The target is a CopG family ribbon-helix-helix protein from Chloroflexota: MGTIAVEEMRDIALALGLTENELFHEALVAFLRERKRQTLQLRLEILSRYAAESTVDLESKIVQGAVAEHPAWEDLITIENLDKRLKELDDYLARLSSSKGDRTQ

The starting binder is a nanobody (VHH): EVQLVESGGGVVQPGGSLRLSCAASGFTISDYNMSWVRQAPGKGPEWVSSIISIGGTPLYADSVKGRFTISRDNSKNTLYLQMNSLRPEDTALYYCAKEWIRQFWGESYSSQGTLVTVSS

Predicted starting complex, target first:
């Protein structure tokens, strides 16, 4: 992935009918939303492997012996880390909404 | 800045012991699930052990359970892996990782690791 020069951003913004700030803001929000989608998708894929509805449900299945402990313990750790990542992404998205406000007055 | 510095690797004979250390800076290790991950030559990364942030519950891969012990010293912001009864298949580069995610590996761990070689 290469570096985008300032002039390229200006040209793209002009072509799309946006200010540079609007383009930057929309691009950053879009990136964070896509990262969130990917993170949610992975979380769902892991839970579905165990037919689990949540991390609590997966942990119960492991403790009760309903699923094999390995790799389920590693997968549980992964889901917890993904949940923390999702919270961080939501915080970033909320901060961008607060600092930019509505594009329309 | 976030940094993780692994140390304590070396060459040992089968049945020997080593203690790995991971000094962390830029964050508090007790706020995160911390992990040891290893990579043997020509292999992908293998999760070894984690210590859960709240409560400090240790978890282990089947291949190391009973032989390895993960621990942390929060006052030194340092993660440890005590490795006993070492076997040739334990030979690998060992990394500590903040928030290990296999599918996104590399986002949460140090770049260097510490090398453990188990051979006669």
């Amino acid at each position: 992935m290469g570096t985008i020069a300032v002039e390229e951003m200006r040209d793209i913004a002009l072509a799309l009918g946006l200010t540079e700030n609007e383009l930057f803001h929309e691009a950053l929000v879009a990136f964070l939303r896509e990262r969130k989608r990917q993170t949610l998708q992975l979380r769902l894929e892991i839970l579905s492997r165990y037919a689990a509805e949540s991390t609590v449900d997966l942990e119960s299945k492991i403790v009760q012996g309903a699923v094999a402990e390995h790799p389920a313990w590693e997968d549980l750790i992964t889901i917890e880390n993904l949940d923390k990542r999702l919270k961080e992404l939501d915080d970033y998205l909320a901060r961008l909404s607060s600092s930019k406000g509505d594009r329309t007055q | 800045e976030v940094q993780l510095v692994e140390s304590g690797g070396g060459v040992v004979q089968p049945g020997g012991s080593l203690r790995l250390s991971c000094a962390a800076s830029g964050f508090t290790i007790s706020d995160y699930n911390m992990s040891w991950v290893r990579q043997a030559p020509g292999k992908g990364p293998e999760w070894v052990s984690s210590i859960i942030s709240i409560g400090g519950t240790p978890l282990y891969a089947d291949s190391v359970k009973g032989r390895f012990t993960i621990s942390r010293d929060n006052s030194k912001n340092t993660l440890y892996l005590q490795m006993n009864s070492l076997r040739p298949e334990d030979t690998a580069l060992y990394y500590c990782a903040k928030e290990w995610i296999r599918q996104f590996w590399g986002e949460s761990y140090s770049s260097q690791g510490t090398l453990v070689t188990v051979s006669s």

The site is mostly helical, running from target W73 to E88, with L42 and the loop residues E69 and H70 nearby. Numbering is sequential along each chain, with no antibody scheme applied. At the start, binder S50, I52 and L59 gather around target I77, while binder N33, E99, W100 and I101 meet target N81. Binder K65, R102 and E107 form salt bridges with target E69, E74 and R85, respectively.

All structures and binding outcomes here are computer predictions, not measurements. Each candidate makes one replacement in the current lead, the best design so far, and is compared with it.

Problem: Is there any binding benefit from R102W?

Solution: None. It is a large predicted liability. Binder R102 pairs with target E74, and with tryptophan there the model finds no reliable binding arrangement. The acidic partner probably needs a positive charge opposite it. R102 stays.

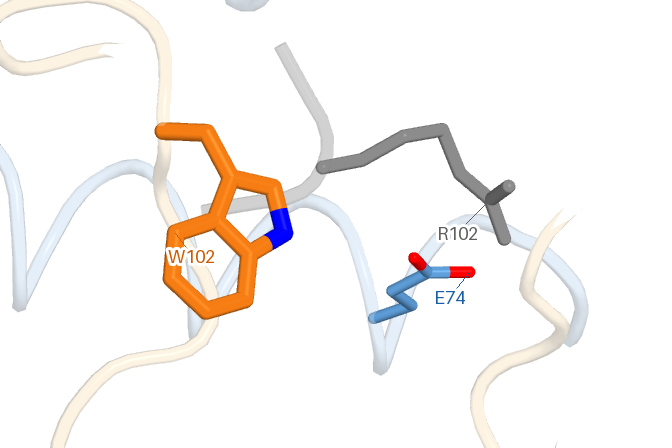
R102W is shown beside target E74, with the old side chain gray, the new one orange and the target blue. Throughout, dashed lines are the polar contacts of just the one model drawn; some don't hold up in repeat predictions, and the text doesn't count them.

Problem: If we make S108E, do we lose affinity?

Solution: No, we gain predicted affinity. Serine has no lasting contact, whereas the longer, negative glutamate forms a salt bridge with target R85. Binder E107 gives up its bridge to R85, E99 gains one, and I101 now touches target T78. The benefit may come from this whole rearrangement. S108E joins the current lead.

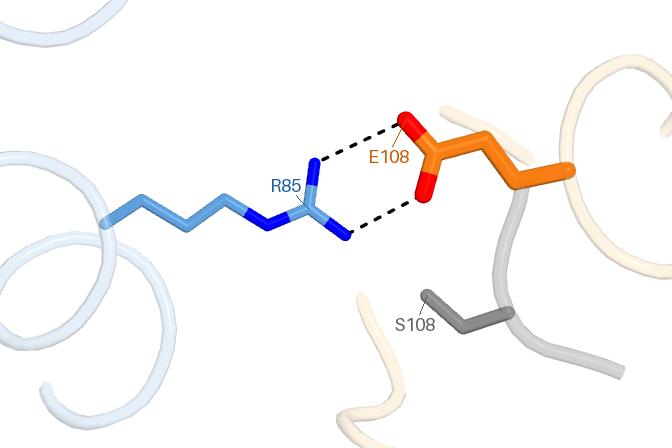
S108E is shown with target R85.

Problem: Does the I101V candidate lose or gain affinity relative to the current lead?

Solution: Neither, by prediction. Binder I101 rests against target T78, N81, L82 and R85. Valine, one carbon smaller, keeps T78 and L82, which suggests that nonpolar contact with these is enough. The lead retains I101.

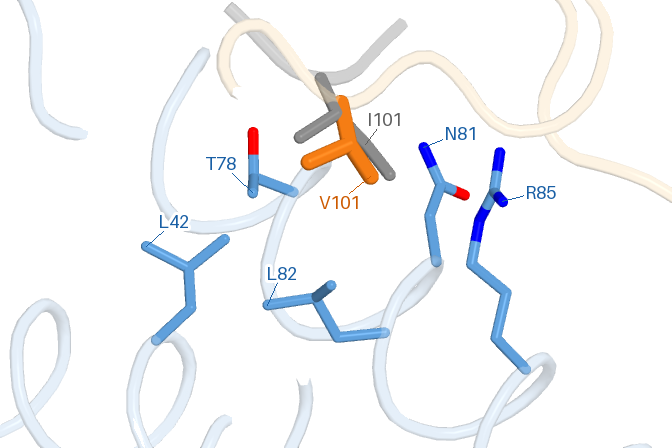
I101V is shown among target L42, T78, N81, L82 and R85.

Problem: Is binding to the target worse or better with I101W?

Solution: Far worse, the model predicts. Isoleucine fits against the target helix from T78 to R85, but the tryptophan candidate cannot be placed with confidence. Its double ring is probably too large for the space, and I101 stays.

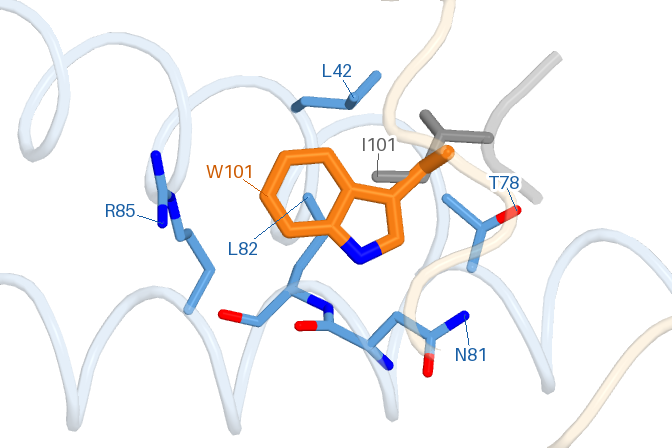
I101W appears with target L42, T78, N81, L82 and R85.

Problem: Does I52N bring any binding benefit?

Solution: No benefit and no harm are predicted. Asparagine loses the isoleucine's contact with target I77, and binder N33 loses its hydrogen bond to target E80. Neither interaction seems to contribute much, and the lead is unchanged.

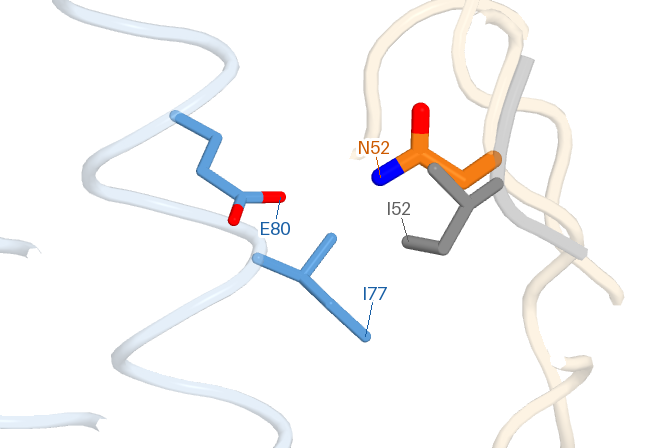
I52N is shown near target I77 and E80.

Problem: If we make Q103G, do we lose affinity?

Solution: Yes, predicted affinity falls sharply. Binder Q103 lies against target L42, and the glycine candidate yields no dependable complex. Glycine removes the side chain and makes the backbone more flexible, and either could explain the loss. Q103 is kept.

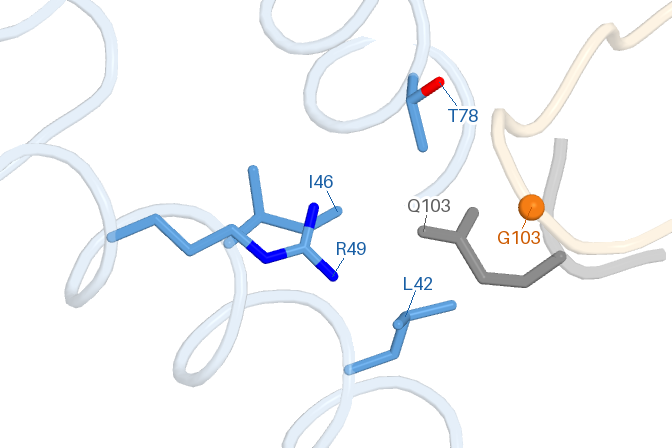
Q103G appears with target L42, I46, R49 and T78.

Problem: Does the L59F candidate lose or gain affinity against the current lead?

Solution: Neither gain nor loss is expected. Phenylalanine covers target W73 and I77 as leucine does, although binder F104 loses touch with target R85. This hydrophobic patch appears to accept either side chain. L59 stays.

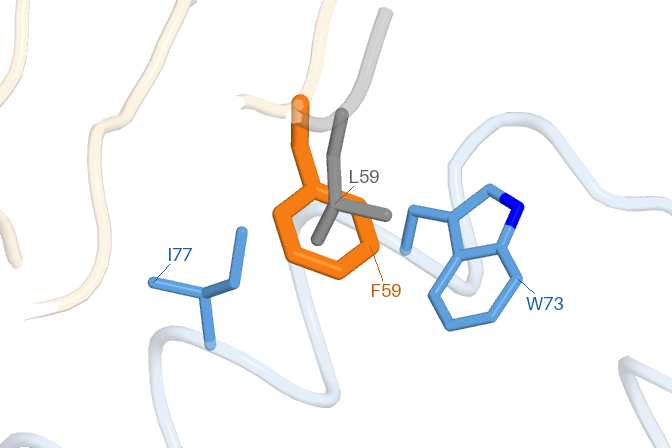
L59F is shown beside target W73 and I77.

Problem: Is binding worse or better with W100K?

Solution: Much worse, by prediction. In the current lead, binder W100 lies against target E74 and hydrogen bonds to it, while its backbone bonds to target N81. Lysine could in principle pair with E74, yet no credible complex emerges. The broad, rigid ring probably gives support that a flexible chain cannot, and W100 remains.

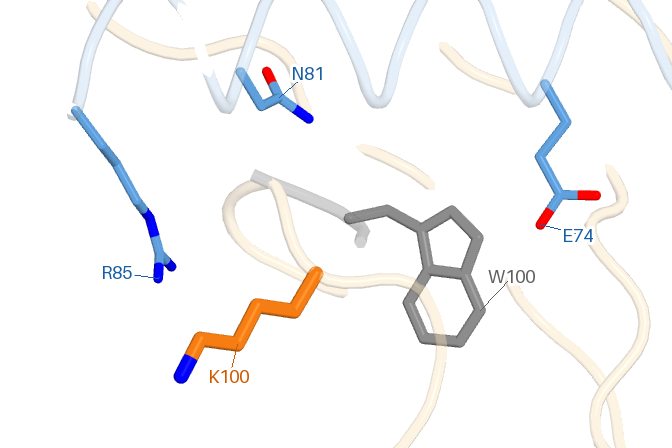
W100K appears with target E74, N81 and R85.

Problem: Is there any binding benefit from I101H?

Solution: None. It is a severe liability in the model. The isoleucine's contacts with target T78, N81, L82 and R85 give way to an uncertain placement of the binder. Histidine's flat, polar ring likely suits this spot in neither shape nor chemistry, and the candidate is set aside.

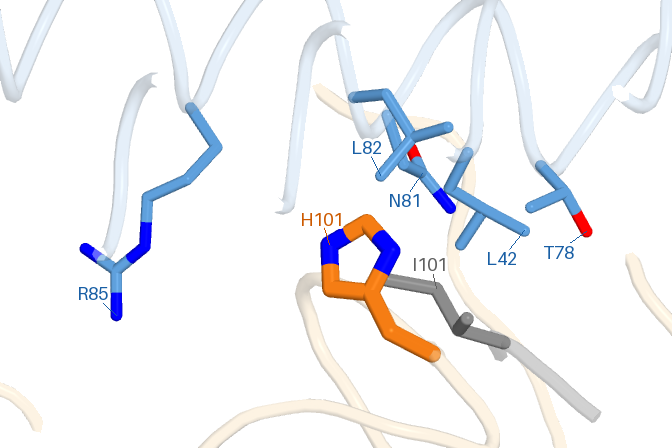
I101H is shown among target L42, T78, N81, L82 and R85.

Problem: If we make I101T, do we lose affinity?

Solution: Yes, computed affinity drops steeply, and the binder has no well-defined position. Threonine is nearly the shape of the tolerated valine, with a hydroxyl in place of a methyl. That comparison points to polarity as the trouble beside target T78 and L82. I101 stays.

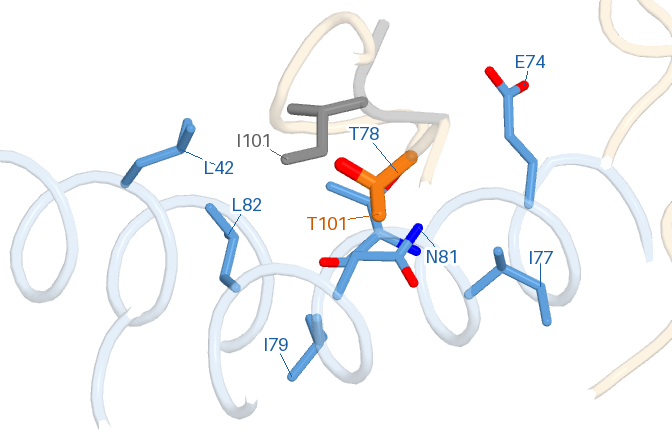
I101T appears with target residues including L42, T78, N81 and L82.

Problem: Does the N33R candidate lose or gain affinity relative to the current lead?

Solution: It loses a great deal of predicted affinity. Binder N33 hydrogen bonds to target E80 and N81. Arginine might seem a match for E80, but the model cannot settle on a complex, perhaps because a long side chain does not fit where the short amide sits. N33 is retained.

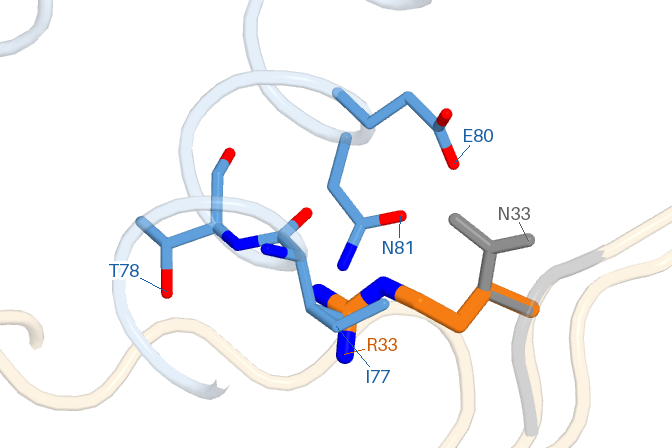
N33R is shown with target I77, T78, E80 and N81.

Problem: Is binding to the target worse or better with R102A?

Solution: Far worse, as modelled. Alanine cannot make the salt bridge to target E74, and no trustworthy arrangement is found. Since both small alanine and bulky tryptophan fare badly, losing the arginine's charge pair is the likely common cause. The lead keeps R102.

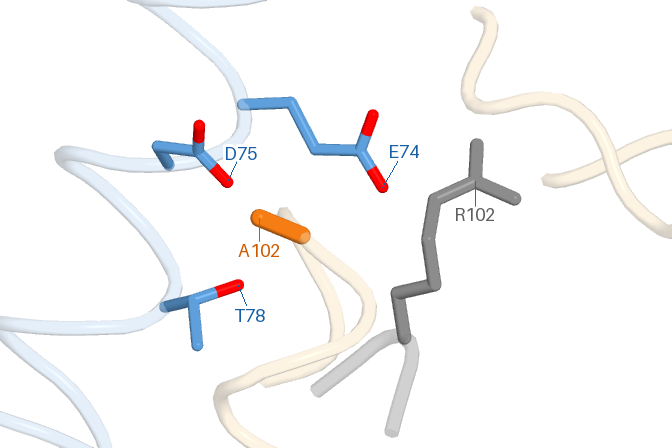
R102A appears beside target E74, D75 and T78.

Problem: Does E99R offer any binding benefit?

Solution: None. It is a predicted liability. Binder E99 touches target N81 and pairs with R85, but sits close to the like charge of E88. Arginine still touches N81 and pairs with E88 instead, while binder N33 loses its hydrogen bond to N81. Disturbing that neighbor may cost more than the new bridge returns. E99 stays.

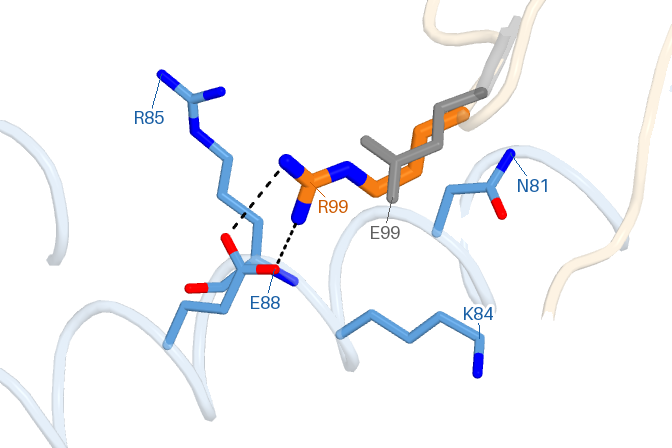
E99R is shown with target N81, K84, R85 and E88.

Problem: If we make E99W, do we lose affinity?

Solution: Yes, predicted affinity falls. Tryptophan trades the salt bridge for broad contact with target N81, K84, R85 and E88, and binder E107 gains a bridge to target R35. However, binder N33 again loses its bond to N81, and I101 leaves target T78. The added bulk seems to displace useful contacts, and the lead is unchanged.

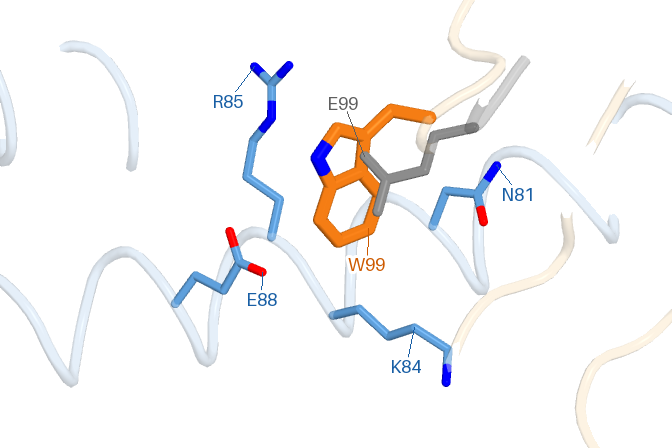
E99W appears with target N81, K84, R85 and E88.

Problem: Does the G106P candidate lose or gain affinity against the current lead?

Solution: It gains predicted affinity. Neither residue makes a lasting contact with the target, so contacts do not explain the result. Proline restricts the backbone and may hold the binder's long CDR3 loop in a useful shape. G106P is carried forward with S108E.

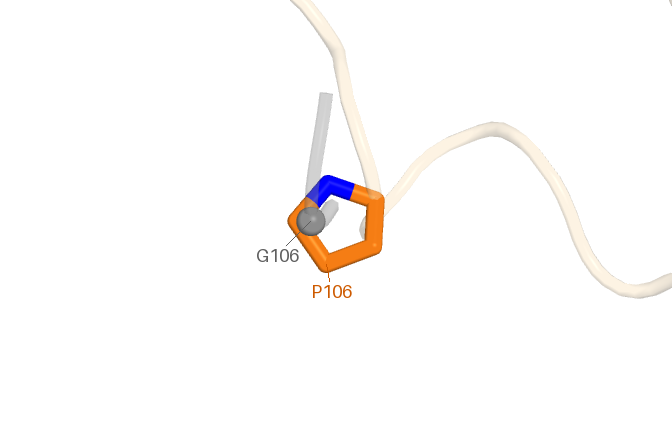
G106P is shown with no target residue close enough to draw.

Problem: Is binding worse or better with N33M?

Solution: Much worse, the model predicts, with no convincing complex. Methionine is longer than asparagine and cannot reproduce its hydrogen bonds to target E80 and N81. Together with N33R, this suggests a need for a compact polar side chain. N33 stays.

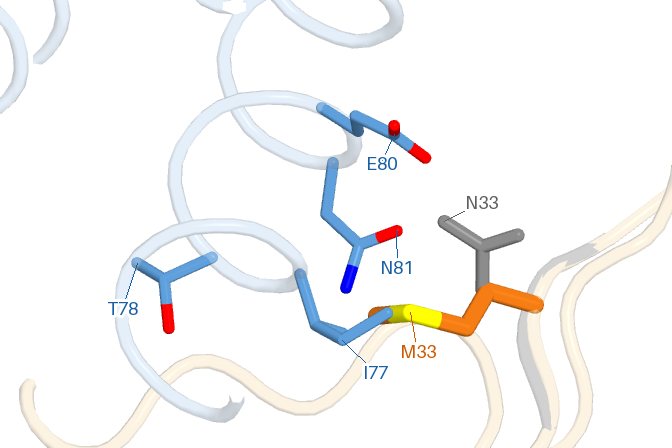
N33M appears with target I77, T78, E80 and N81.

Problem: Is there any binding benefit from I52R?

Solution: Yes, a predicted benefit. In the current lead, binder I52 only grazes target I77 and E80. Arginine lies against I77 and forms salt bridges with target E59 and E80, while binder W47 gains contact with target W73. Reach and positive charge probably supply what asparagine could not. I52R joins the lead.

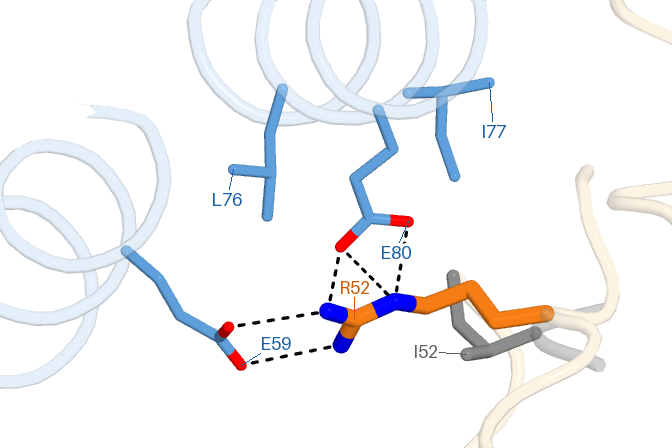
I52R is shown among target E59, L76, I77 and E80.

Problem: If we make E99Q, do we lose affinity?

Solution: No, predicted affinity is kept. Glutamine still touches target N81, but has neither the salt bridge to R85 nor the repulsion from E88, and these changes may cancel. Its similarity to glutamate in size supports bulk as the difficulty with arginine and tryptophan. The lead keeps E99.

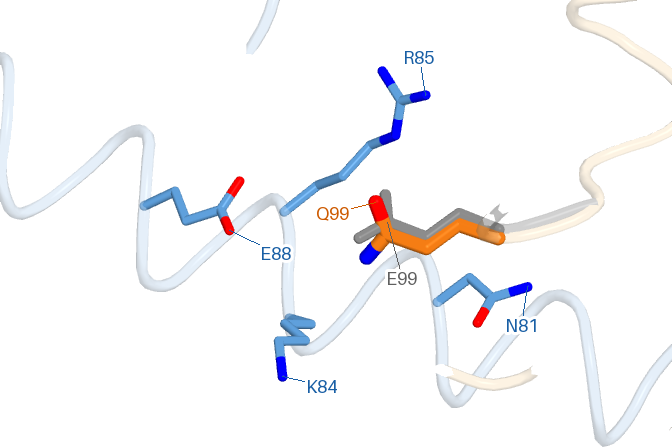
E99Q appears with target N81, K84, R85 and E88.

The best design of the series is I52R/G106P/S108E, which has a confidently modelled interface and is predicted to bind far better than the start: EVQLVESGGGVVQPGGSLRLSCAASGFTISDYNMSWVRQAPGKGPEWVSSIRSIGGTPLYADSVKGRFTISRDNSKNTLYLQMNSLRPEDTALYYCAKEWIRQFWPEEYSSQGTLVTVSS

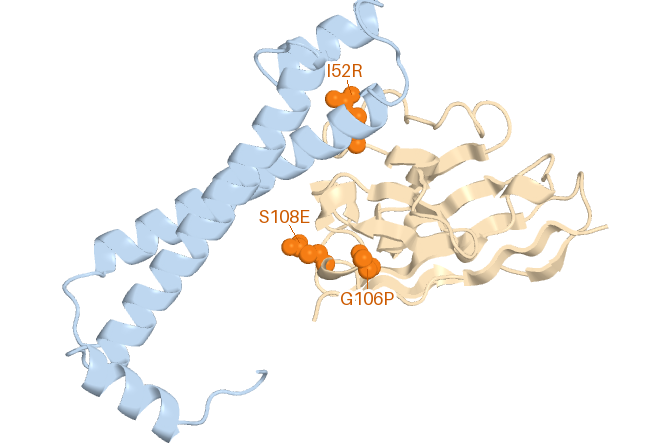
The final complex shows the target in pale blue and the binder in pale orange, with the side chains of I52R/G106P/S108E as orange spheres.

The predictions favor a binder that fits closely along the target helix around I77, T78, N81 and L82 and matches the charges on either side. That means arginine at binder 102 for target E74, arginine at 52 for target E59 and E80, and glutamate at 108 for target R85. In the middle, they favor asparagine at binder 33 to hydrogen bond with target N81, tryptophan at 100, and a compact nonpolar residue, isoleucine or valine, at 101. Glutamine at binder 103 supplies contact with target L42, and proline at 106 may steady the loop. There is some freedom at binder 59, which takes leucine or phenylalanine, and at 99, which takes glutamate or glutamine.

The same predictions argue against polar or bulky residues at binder 101, long side chains at 33, lysine at 100, glycine at 103 and removing the arginine at 102. They also disfavor large residues at 99, where new contacts appear to come at the expense of the hydrogen bond between binder N33 and target N81.